User: The target is a bacterial DUF5329 domain-containing protein: MPHSRKLRSLLGALLLISMGAQAAVDEKAQREITQLLDFVEHSGCQFIRNGSEYPAAEARAHLQKKLDYLENKNMVSSAEDFIERAATKSSMSGQRYQVDCPAGKQDSSAWLNDELKRLRQPQ

The starting design is a nanobody: EVQLVESGGGLVQPGGSLTLSCAASGFTFSDYAFAWYRQAPGKKRELVAYISVRGSTKYMKSVKGRFTISRDNAKNSVYLQMNSLRAEDTAVYYCAAAEEGLDIEYWGQGTLVTVSS

Predicted structure:
């Protein structure tokens, strides 16, 4: 009897932790991705994809469309997944996305990963 | 119903030229980027040429300077002008389409190009 009680308590706690961890990852990912999209929109940068420059509002719209596509296919579970799959390079042309800000030009993935680190720092 | 229909393939001698066409229907053509892919027997399908929604182009190294991709939004058509053809260009050529920034949504059925001496 004490062995089966321990197993049921541990299984219940493990199931709750698993369900809670899954919910926390989904909620955390949604929050962080929204913060990254807001960061893009308000950055004042130009965004380079496939040889063309786009203003920040169009870049936000493009990334939102890619997010919707990836979510419909269950291909994004974290902010890191979003950056890698949506904001790194064109799947069709293979060209890397870049951002051109007053401070200089860099890969969009590096730029967004830096912001993700900042968002995760304690206040 | 979405369709991509390739045409213009055929048999050609080395050094010859062909123009491939891809007629697209069933979606807003001007919202889509297009590419030509090719697949030779026993090889993986590979990107040949890409054209963005705004008309920017990219080519694989072995075809740059010989092939030209273009689009005509009024005719809902994409073209591949192939000049100075070589035996290694022998393949089935596929038209592919994707909305800006998405994975390829649509493929044509392909058109065979044979370059034979």
């Amino acid at each position: 009897m004490p062995h089966s009680r321990k197993l049921r308590s541990l299984l219940g706690a493990l199931l709750l932790i698993s369900m809670g961890a899954q919910a926390a990852v989904d909620e955390k990912a949604q929050r962080e991705i929204t913060q990254l999209l807001d960061f893009v929109e308000h950055s004042g940068c130009q965004f380079i994809r496939n040889g063309s420059e786009y203003p920040a509002a169009e870049a936000r719209a493009h990334l939102q469309k890619k997010l919707d596509y990836l979510e419909n296919k269950n291909m994004v579970s974290s902010a890191e997944d979003f950056i890698e799959r949506a904001a790194t390079k064109s799947s069709m042309s293979g060209q890397r996305y870049q951002v051109d800000c007053p401070a200089g030009k860099q890969d969009s993935s590096a730029w967004l990963n830096d912001e993700l680190k900042r968002l995760r720092q304690p206040q | 119903e979405v369709q991509l229909v390739e045409s213009g393939g055929g048999l050609v001698q080395p050094g010859g030229s062909l123009t491939l066409s891809c007629a697209a229907s069933g979606f807003t053509f001007s919202d889509y980027a297009f590419a030509w892919y090719r697949q030779a027997p026993g090889k993986k399908r590979e990107l040949v040429a890409y054209i963005s929604v705004r008309g920017s182009t990219k080519y694989m190294k072995s075809v740059k300077g010989r092939f030209t991709i273009s689009r005509d939004n009024a005719k809902n058509s994409v073209y591949l002008q192939m000049n100075s053809l070589r035996a290694e260009d022998t393949a089935v050529y596929y038209c592919a389409a994707a909305e800006e920034g998405l994975d390829i949504e649509y493929w044509g059925q392909g058109t065979l190009v044979t370059v034979s001496s």

How does it sit on the target?

Model: All structures and effects on binding here come from computation, not measurement. Numbering is sequential along each chain, with no antibody scheme.

The binder's Ala35, Tyr50, Ala98 and Ile104 gather around Met92 in a target loop. CDR2 also hydrogen-bonds to the target's Asn50 and Ser93, while CDR3 meets a target helix bearing Lys65, Lys66 and Tyr69. This design is our template, and any candidate that beats it takes over that role.

User: Binder Glu105, in CDR3, has no steady partner on the target. What does Glu105→Tyr do?

Model: The modelled interface deteriorates, and the candidate cannot be placed reliably. Lost contacts don't explain this, though the negative charge may suit the lysine-rich site.

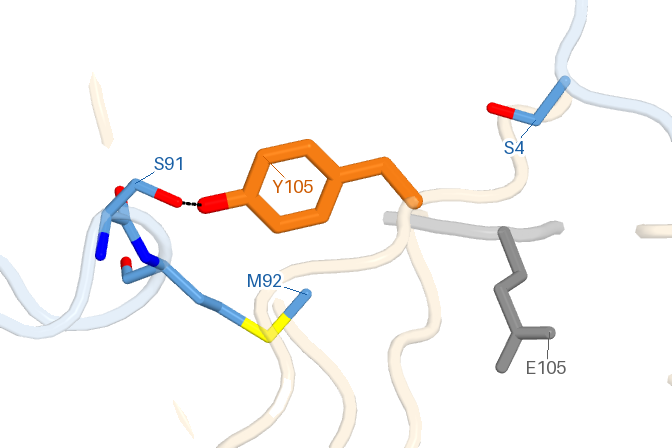
Glu105→Tyr, with the old side chain gray, the new one orange, and target Ser4, Ser91 and Met92 blue. Here and below, any dashes link polar atoms that lie close in one sampled model; only those that persist from model to model count as bonds in the text.

User: CDR3's Leu102 rests against target Lys66, and its backbone hydrogen-bonds to target Ser91. What about Leu102→Ala?

Model: Computed binding goes down. The new arrangement is uncertain, but alanine is probably too short to cover the lysine's hydrocarbon stem.

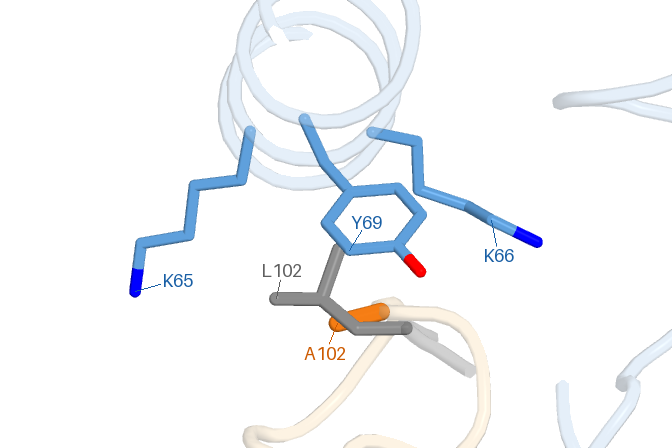
Leu102→Ala beside target Lys65, Lys66 and Tyr69.

User: Tyr50 in CDR2 hydrogen-bonds to target Asn50 and lies against target Asn50, Met92 and Ser93. How does Tyr50→Gln fare?

Model: It comes out behind in the prediction, with no dependable binding geometry. Glutamine can form hydrogen bonds too, so the likely loss is the ring's broad packing surface.

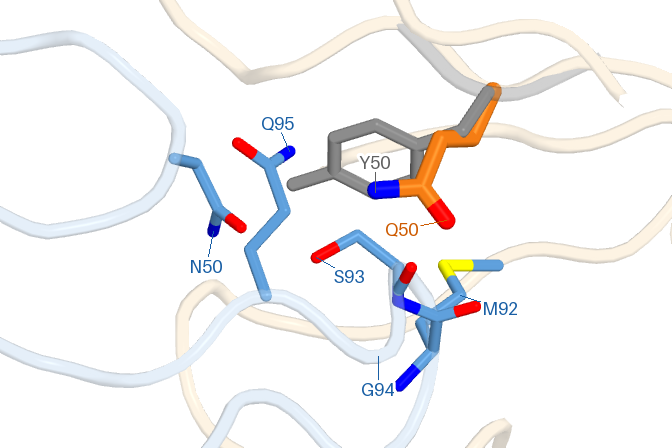
Tyr50→Gln laid onto the template's pose, near target Asn50, Met92 and Ser93.

User: And Arg54→Lys, where the CDR2 arginine leans on target Tyr54?

Model: Computed binding is about level, so the template keeps arginine. The lysine's contacts are unresolved, but another long, positive side chain may serve similarly in this design.

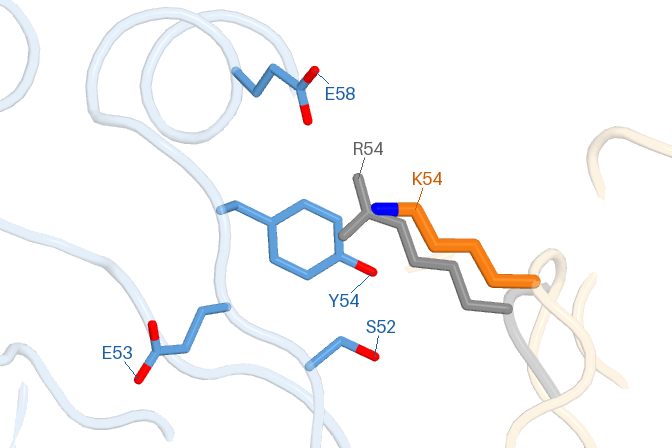
Arg54→Lys with target Ser52, Glu53, Tyr54 and Glu58.

User: Back at binder Leu102, which touches target Lys66 and Ser91, what happens with Leu102→Pro?

Model: The change is predicted to diminish binding, and no clear pose emerges. Like alanine, proline lacks leucine's reach, which could explain both results. It also constrains the backbone and removes its amide hydrogen.

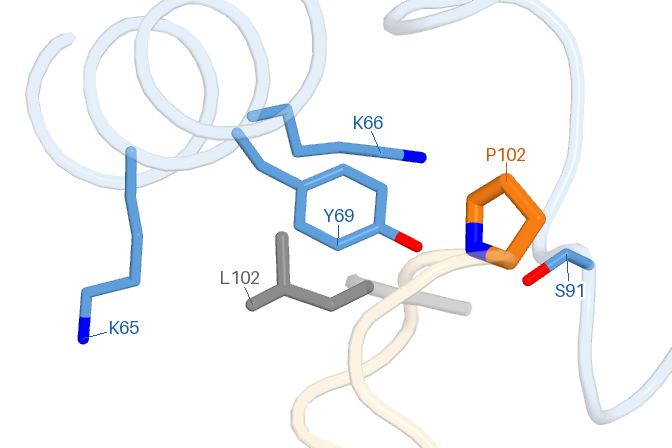
Leu102→Pro overlaid on the template's pose, with target Lys65, Lys66, Tyr69 and Ser91.

User: Glu99 in CDR3 forms a salt bridge with target Lys65. What follows from Glu99→Gly?

Model: This candidate falls behind in the prediction. Its placement is doubtful, but glycine cannot pair with the lysine and may also loosen the loop.

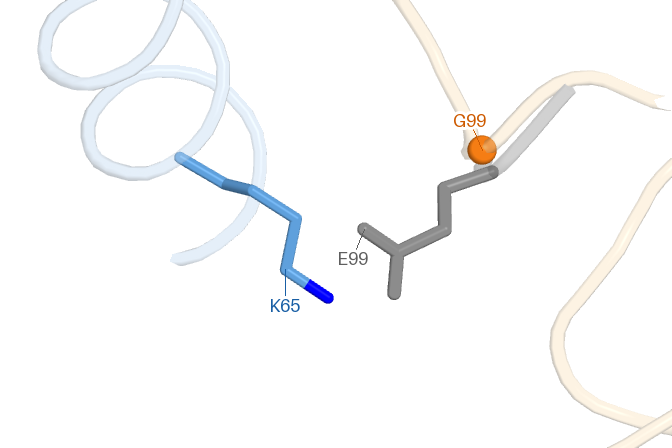
Glu99→Gly superimposed on the template's pose, beside target Lys65.

User: Its neighbor Glu100 only grazes the target's Arg49, Tyr54 and His62. How does Glu100→Gln compare?

Model: The modelled interface deteriorates, leaving the contacts uncertain. Glutamine is nearly the same size but neutral, which suggests that charge matters near target Arg49 even without close contact.

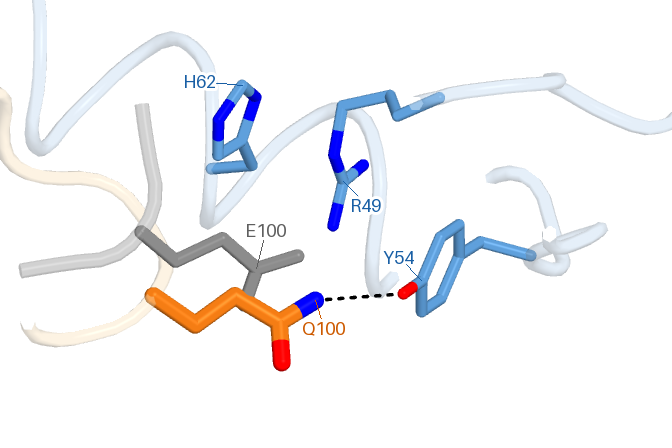
Glu100→Gln near target Arg49, Tyr54 and His62.

User: And Glu100→Asn, at that same lightly touching position?

Model: Computed binding drops, without a trustworthy pose. Amides of two lengths now trail glutamate, consistent with the missing charge being the cause.

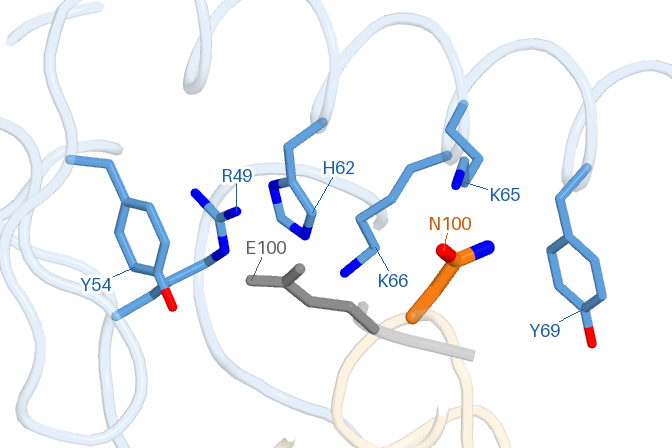
Glu100→Asn set onto the template's pose, with target residues including Arg49, His62 and Lys65.

User: Ala97, at the base of CDR3, just brushes target Met92. What does Ala97→Trp do?

Model: It is predicted to diminish binding. The structure is too uncertain to show why, though such a large ring may crowd the base of the loop.

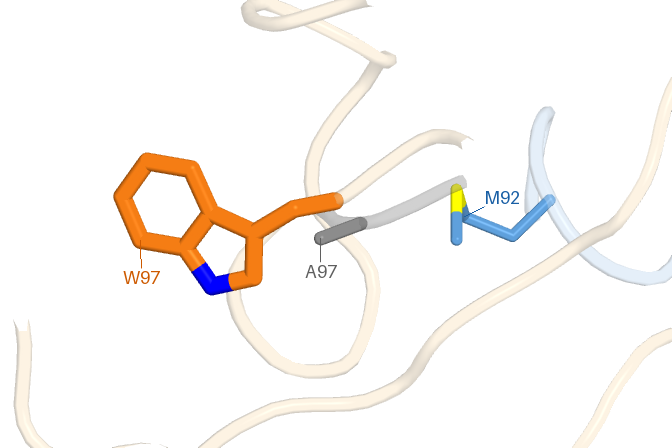
Ala97→Trp next to target Met92.

User: Asp103 in CDR3 hydrogen-bonds to target Tyr69 and Ser91, and also presses against that tyrosine. What about Asp103→Glu?

Model: The modelled interface improves, and Glu103 enters the template. It keeps the packing on target Tyr69 and the bond to target Ser91, but loses the hydrogen bond to the tyrosine. Those contacts alone don't explain the gain; perhaps the extra methylene lets the loop settle more comfortably with the same charge.

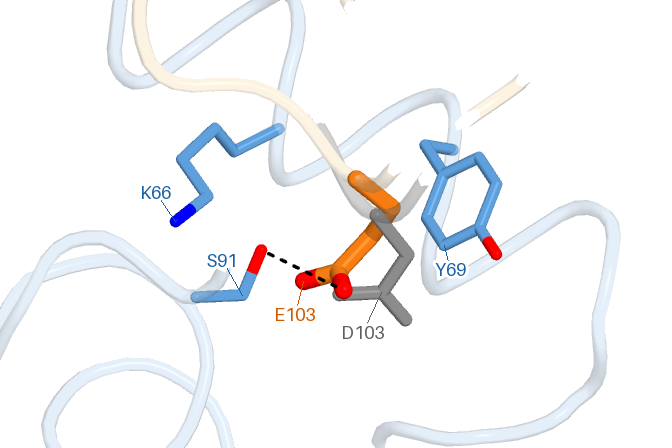
Asp103→Glu among target Lys66, Tyr69 and Ser91.

User: On this template, binder Glu105 still has no stable target contact. How does Glu105→Tyr fare here?

Model: It comes out far behind in the prediction and has no reliable placement. Tyrosine trails on both templates, so glutamate may contribute through longer-range attraction or the loop's shape.

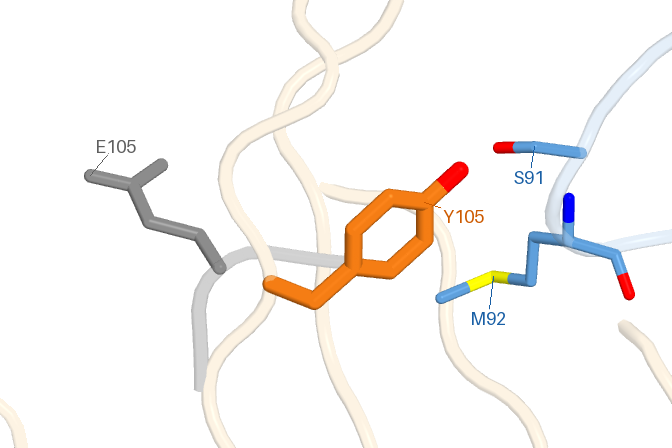
Glu105→Tyr laid onto the template's pose, near target Ser91 and Met92.

User: Ile104 in CDR3 sits against target Met92. What happens with Ile104→Asp?

Model: Computed binding goes up, so the template now carries both Glu103 and Asp104. The aspartate engages the target helix, forming a salt bridge with Lys73, packing against Tyr69, and hydrogen-bonding to that tyrosine through both backbone and side chain. These polar contacts probably outweigh the hydrophobic one given up.

The surroundings shift too. Binder Lys58 and Glu99 regain their starting links to the target's Ser93 backbone and Lys65, respectively, and binder Leu102 meets target Tyr69. Hydrogen bonds are lost from binder Tyr37, Gly101 and Glu103 to target Met92, His62 and Ser91, in that order.

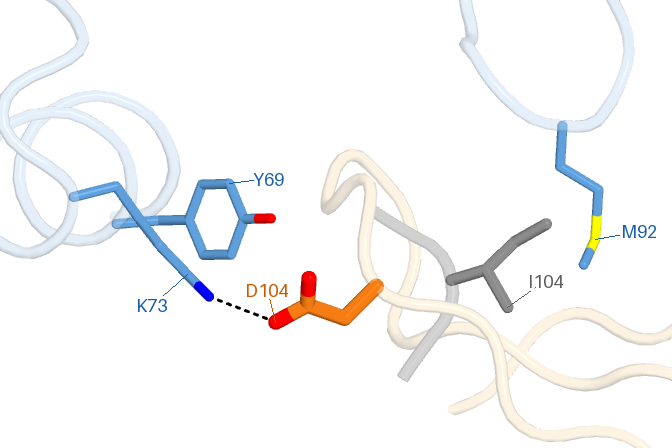
Ile104→Asp with target Tyr69, Lys73 and Met92.

User: With binder Glu99 paired to target Lys65, what does Glu99→Tyr do?

Model: The modelled interface deteriorates sharply, and the tyrosine's contacts cannot be assigned. A neutral ring presumably cannot replace a carboxylate opposite the lysine.

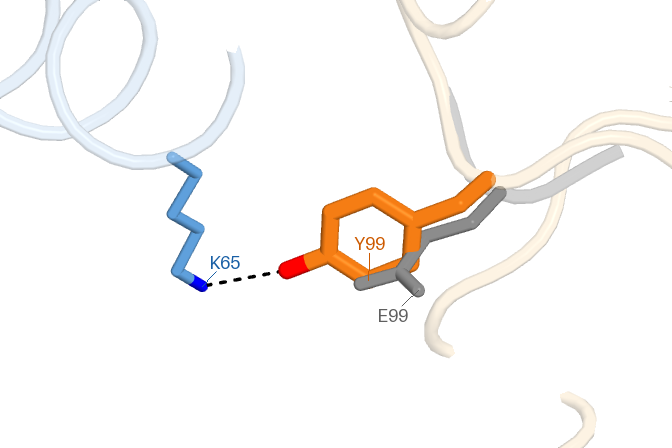
Glu99→Tyr beside target Lys65.

User: Ala35 in CDR1 touches target Met92. How about Ala35→Trp?

Model: Computed binding falls steeply, with no settled pose. Alanine probably leaves room for the methionine, and tryptophan would fill that space.

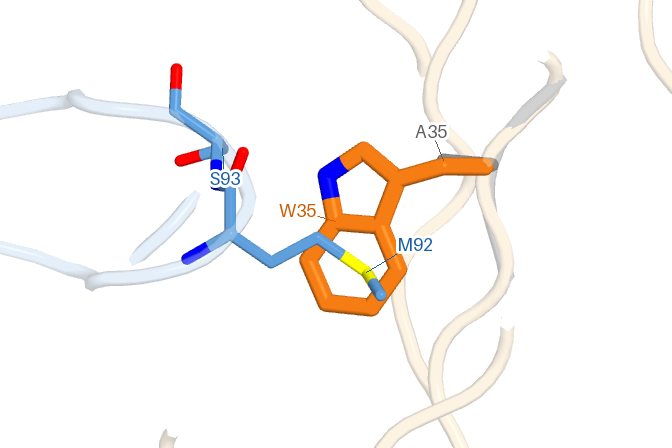
Ala35→Trp overlaid on the template's pose, with target Met92 and Ser93.

User: Binder Arg54 now lies against target Tyr54, hydrogen-bonds to the backbone of target Glu53 and forms a salt bridge with target Glu58. What follows from Arg54→Gly?

Model: It is predicted to diminish binding greatly. The geometry is unclear, but glycine has no side chain to reach those partners. Lysine's level result on the starting design suggests that length and positive charge are what count.

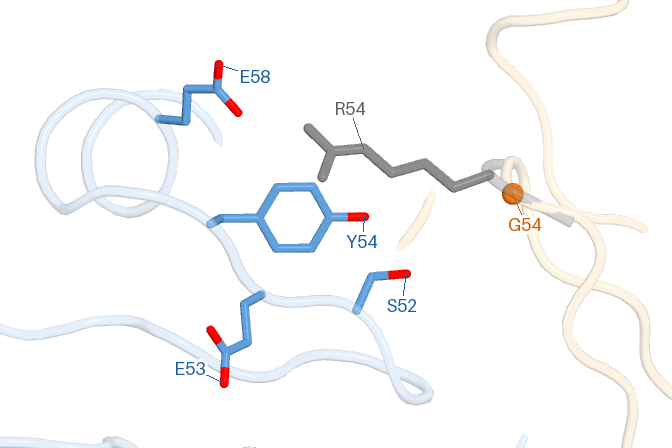
Arg54→Gly near target Ser52, Glu53, Tyr54 and Glu58.

User: What if the binder's partner for target Lys65 changes by Glu99→Leu?

Model: That candidate lands far behind in the prediction, its placement uncertain. Glycine, tyrosine and leucine differ widely in size yet all trail glutamate, pointing to the lost salt bridge as the common cause.

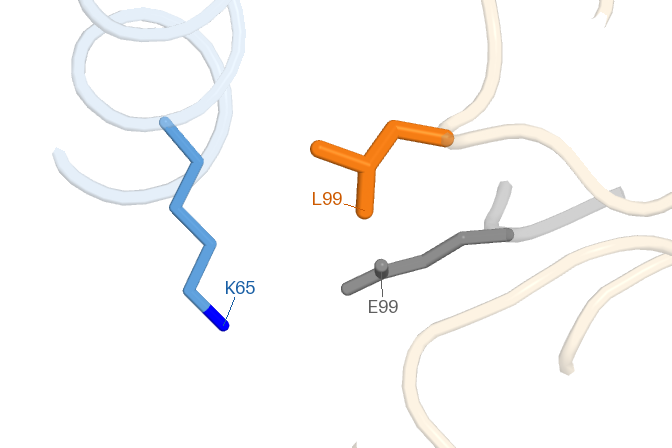
Glu99→Leu next to target Lys65.

User: Binder Asp104 packs and hydrogen-bonds with target Tyr69 and pairs with target Lys73. How does Asp104→Gln compare?

Model: Computed binding goes down, and aspartate stays. Glutamine still rests on the tyrosine, but the hydrogen bonds and salt bridge disappear. Together with the isoleucine comparison, this suggests that packing alone offers less here than a short acid does.

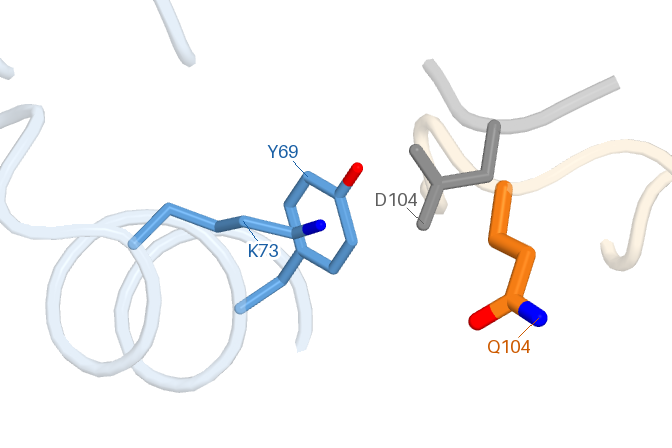
Asp104→Gln with target Tyr69 and Lys73.

User: Ala33 in CDR1 makes only glancing contact with target Met92. What does Ala33→Glu do?

Model: It is predicted to boost binding greatly and joins the template. Glu33 packs against target Met92, while binder Ala98 loses its contact with that residue. The longer stem may cover the methionine better, but no new salt bridge or hydrogen bond appears, so the contacts don't fully explain the size of the gain.

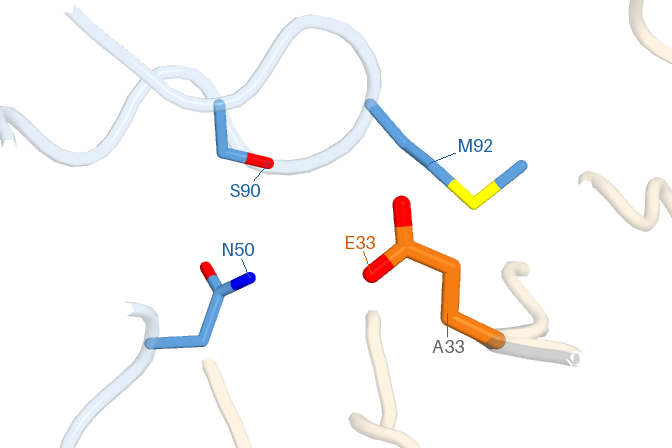
Ala33→Glu with the old binder laid onto the new pose, near target Asn50, Ser90 and Met92.

User: Which design is best overall?

Model: The one combining Ala33→Glu, Asp103→Glu and Ile104→Asp comes out far ahead of the start in the prediction, and its interface is modelled with confidence.

Its sequence is: EVQLVESGGGLVQPGGSLTLSCAASGFTFSDYEFAWYRQAPGKKRELVAYISVRGSTKYMKSVKGRFTISRDNAKNSVYLQMNSLRAEDTAVYYCAAAEEGLEDEYWGQGTLVTVSS

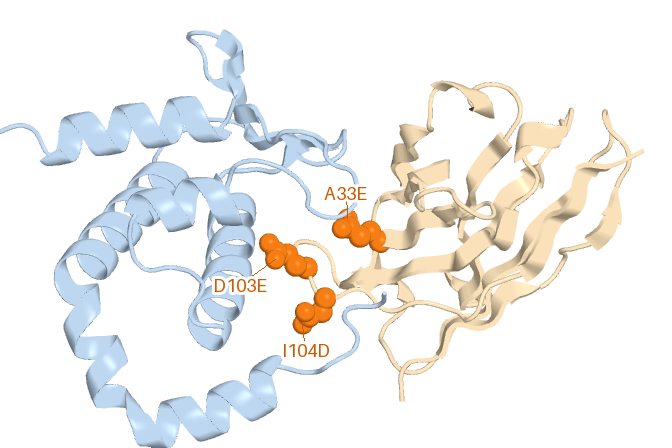
The whole final complex, with the target pale blue, the binder pale orange and side chains that differ from the start as orange spheres.

User: What does this target want from a binder?

Model: The predictions favor an acidic CDR3 facing the target's positive residues. In the final model, binder Glu99, Glu100 and Asp104 pair with target Lys65, Arg49 and Lys73, respectively. Length seems to matter too: binder position 103 prefers glutamate to aspartate beside target Tyr69, and Leu102 lays a sizeable hydrophobic side chain across target Lys65 and Tyr69.

Around target Met92, they favor a close fit from binder Glu33, a small Ala35, an aromatic Tyr50 and Glu105. In CDR2, a long, positive residue at 54 suits target Tyr54 and Glu58, while the binder's Ser56 and Lys58 hydrogen-bond to the target backbone.

The predictions argue against removing the negative charge at binder positions 99, 100, 104 or 105, putting tryptophan at 35 or 97, and trimming Tyr50, Arg54 or Leu102. Most of those candidates lack a dependable structure, so the reasons behind these preferences remain inferences.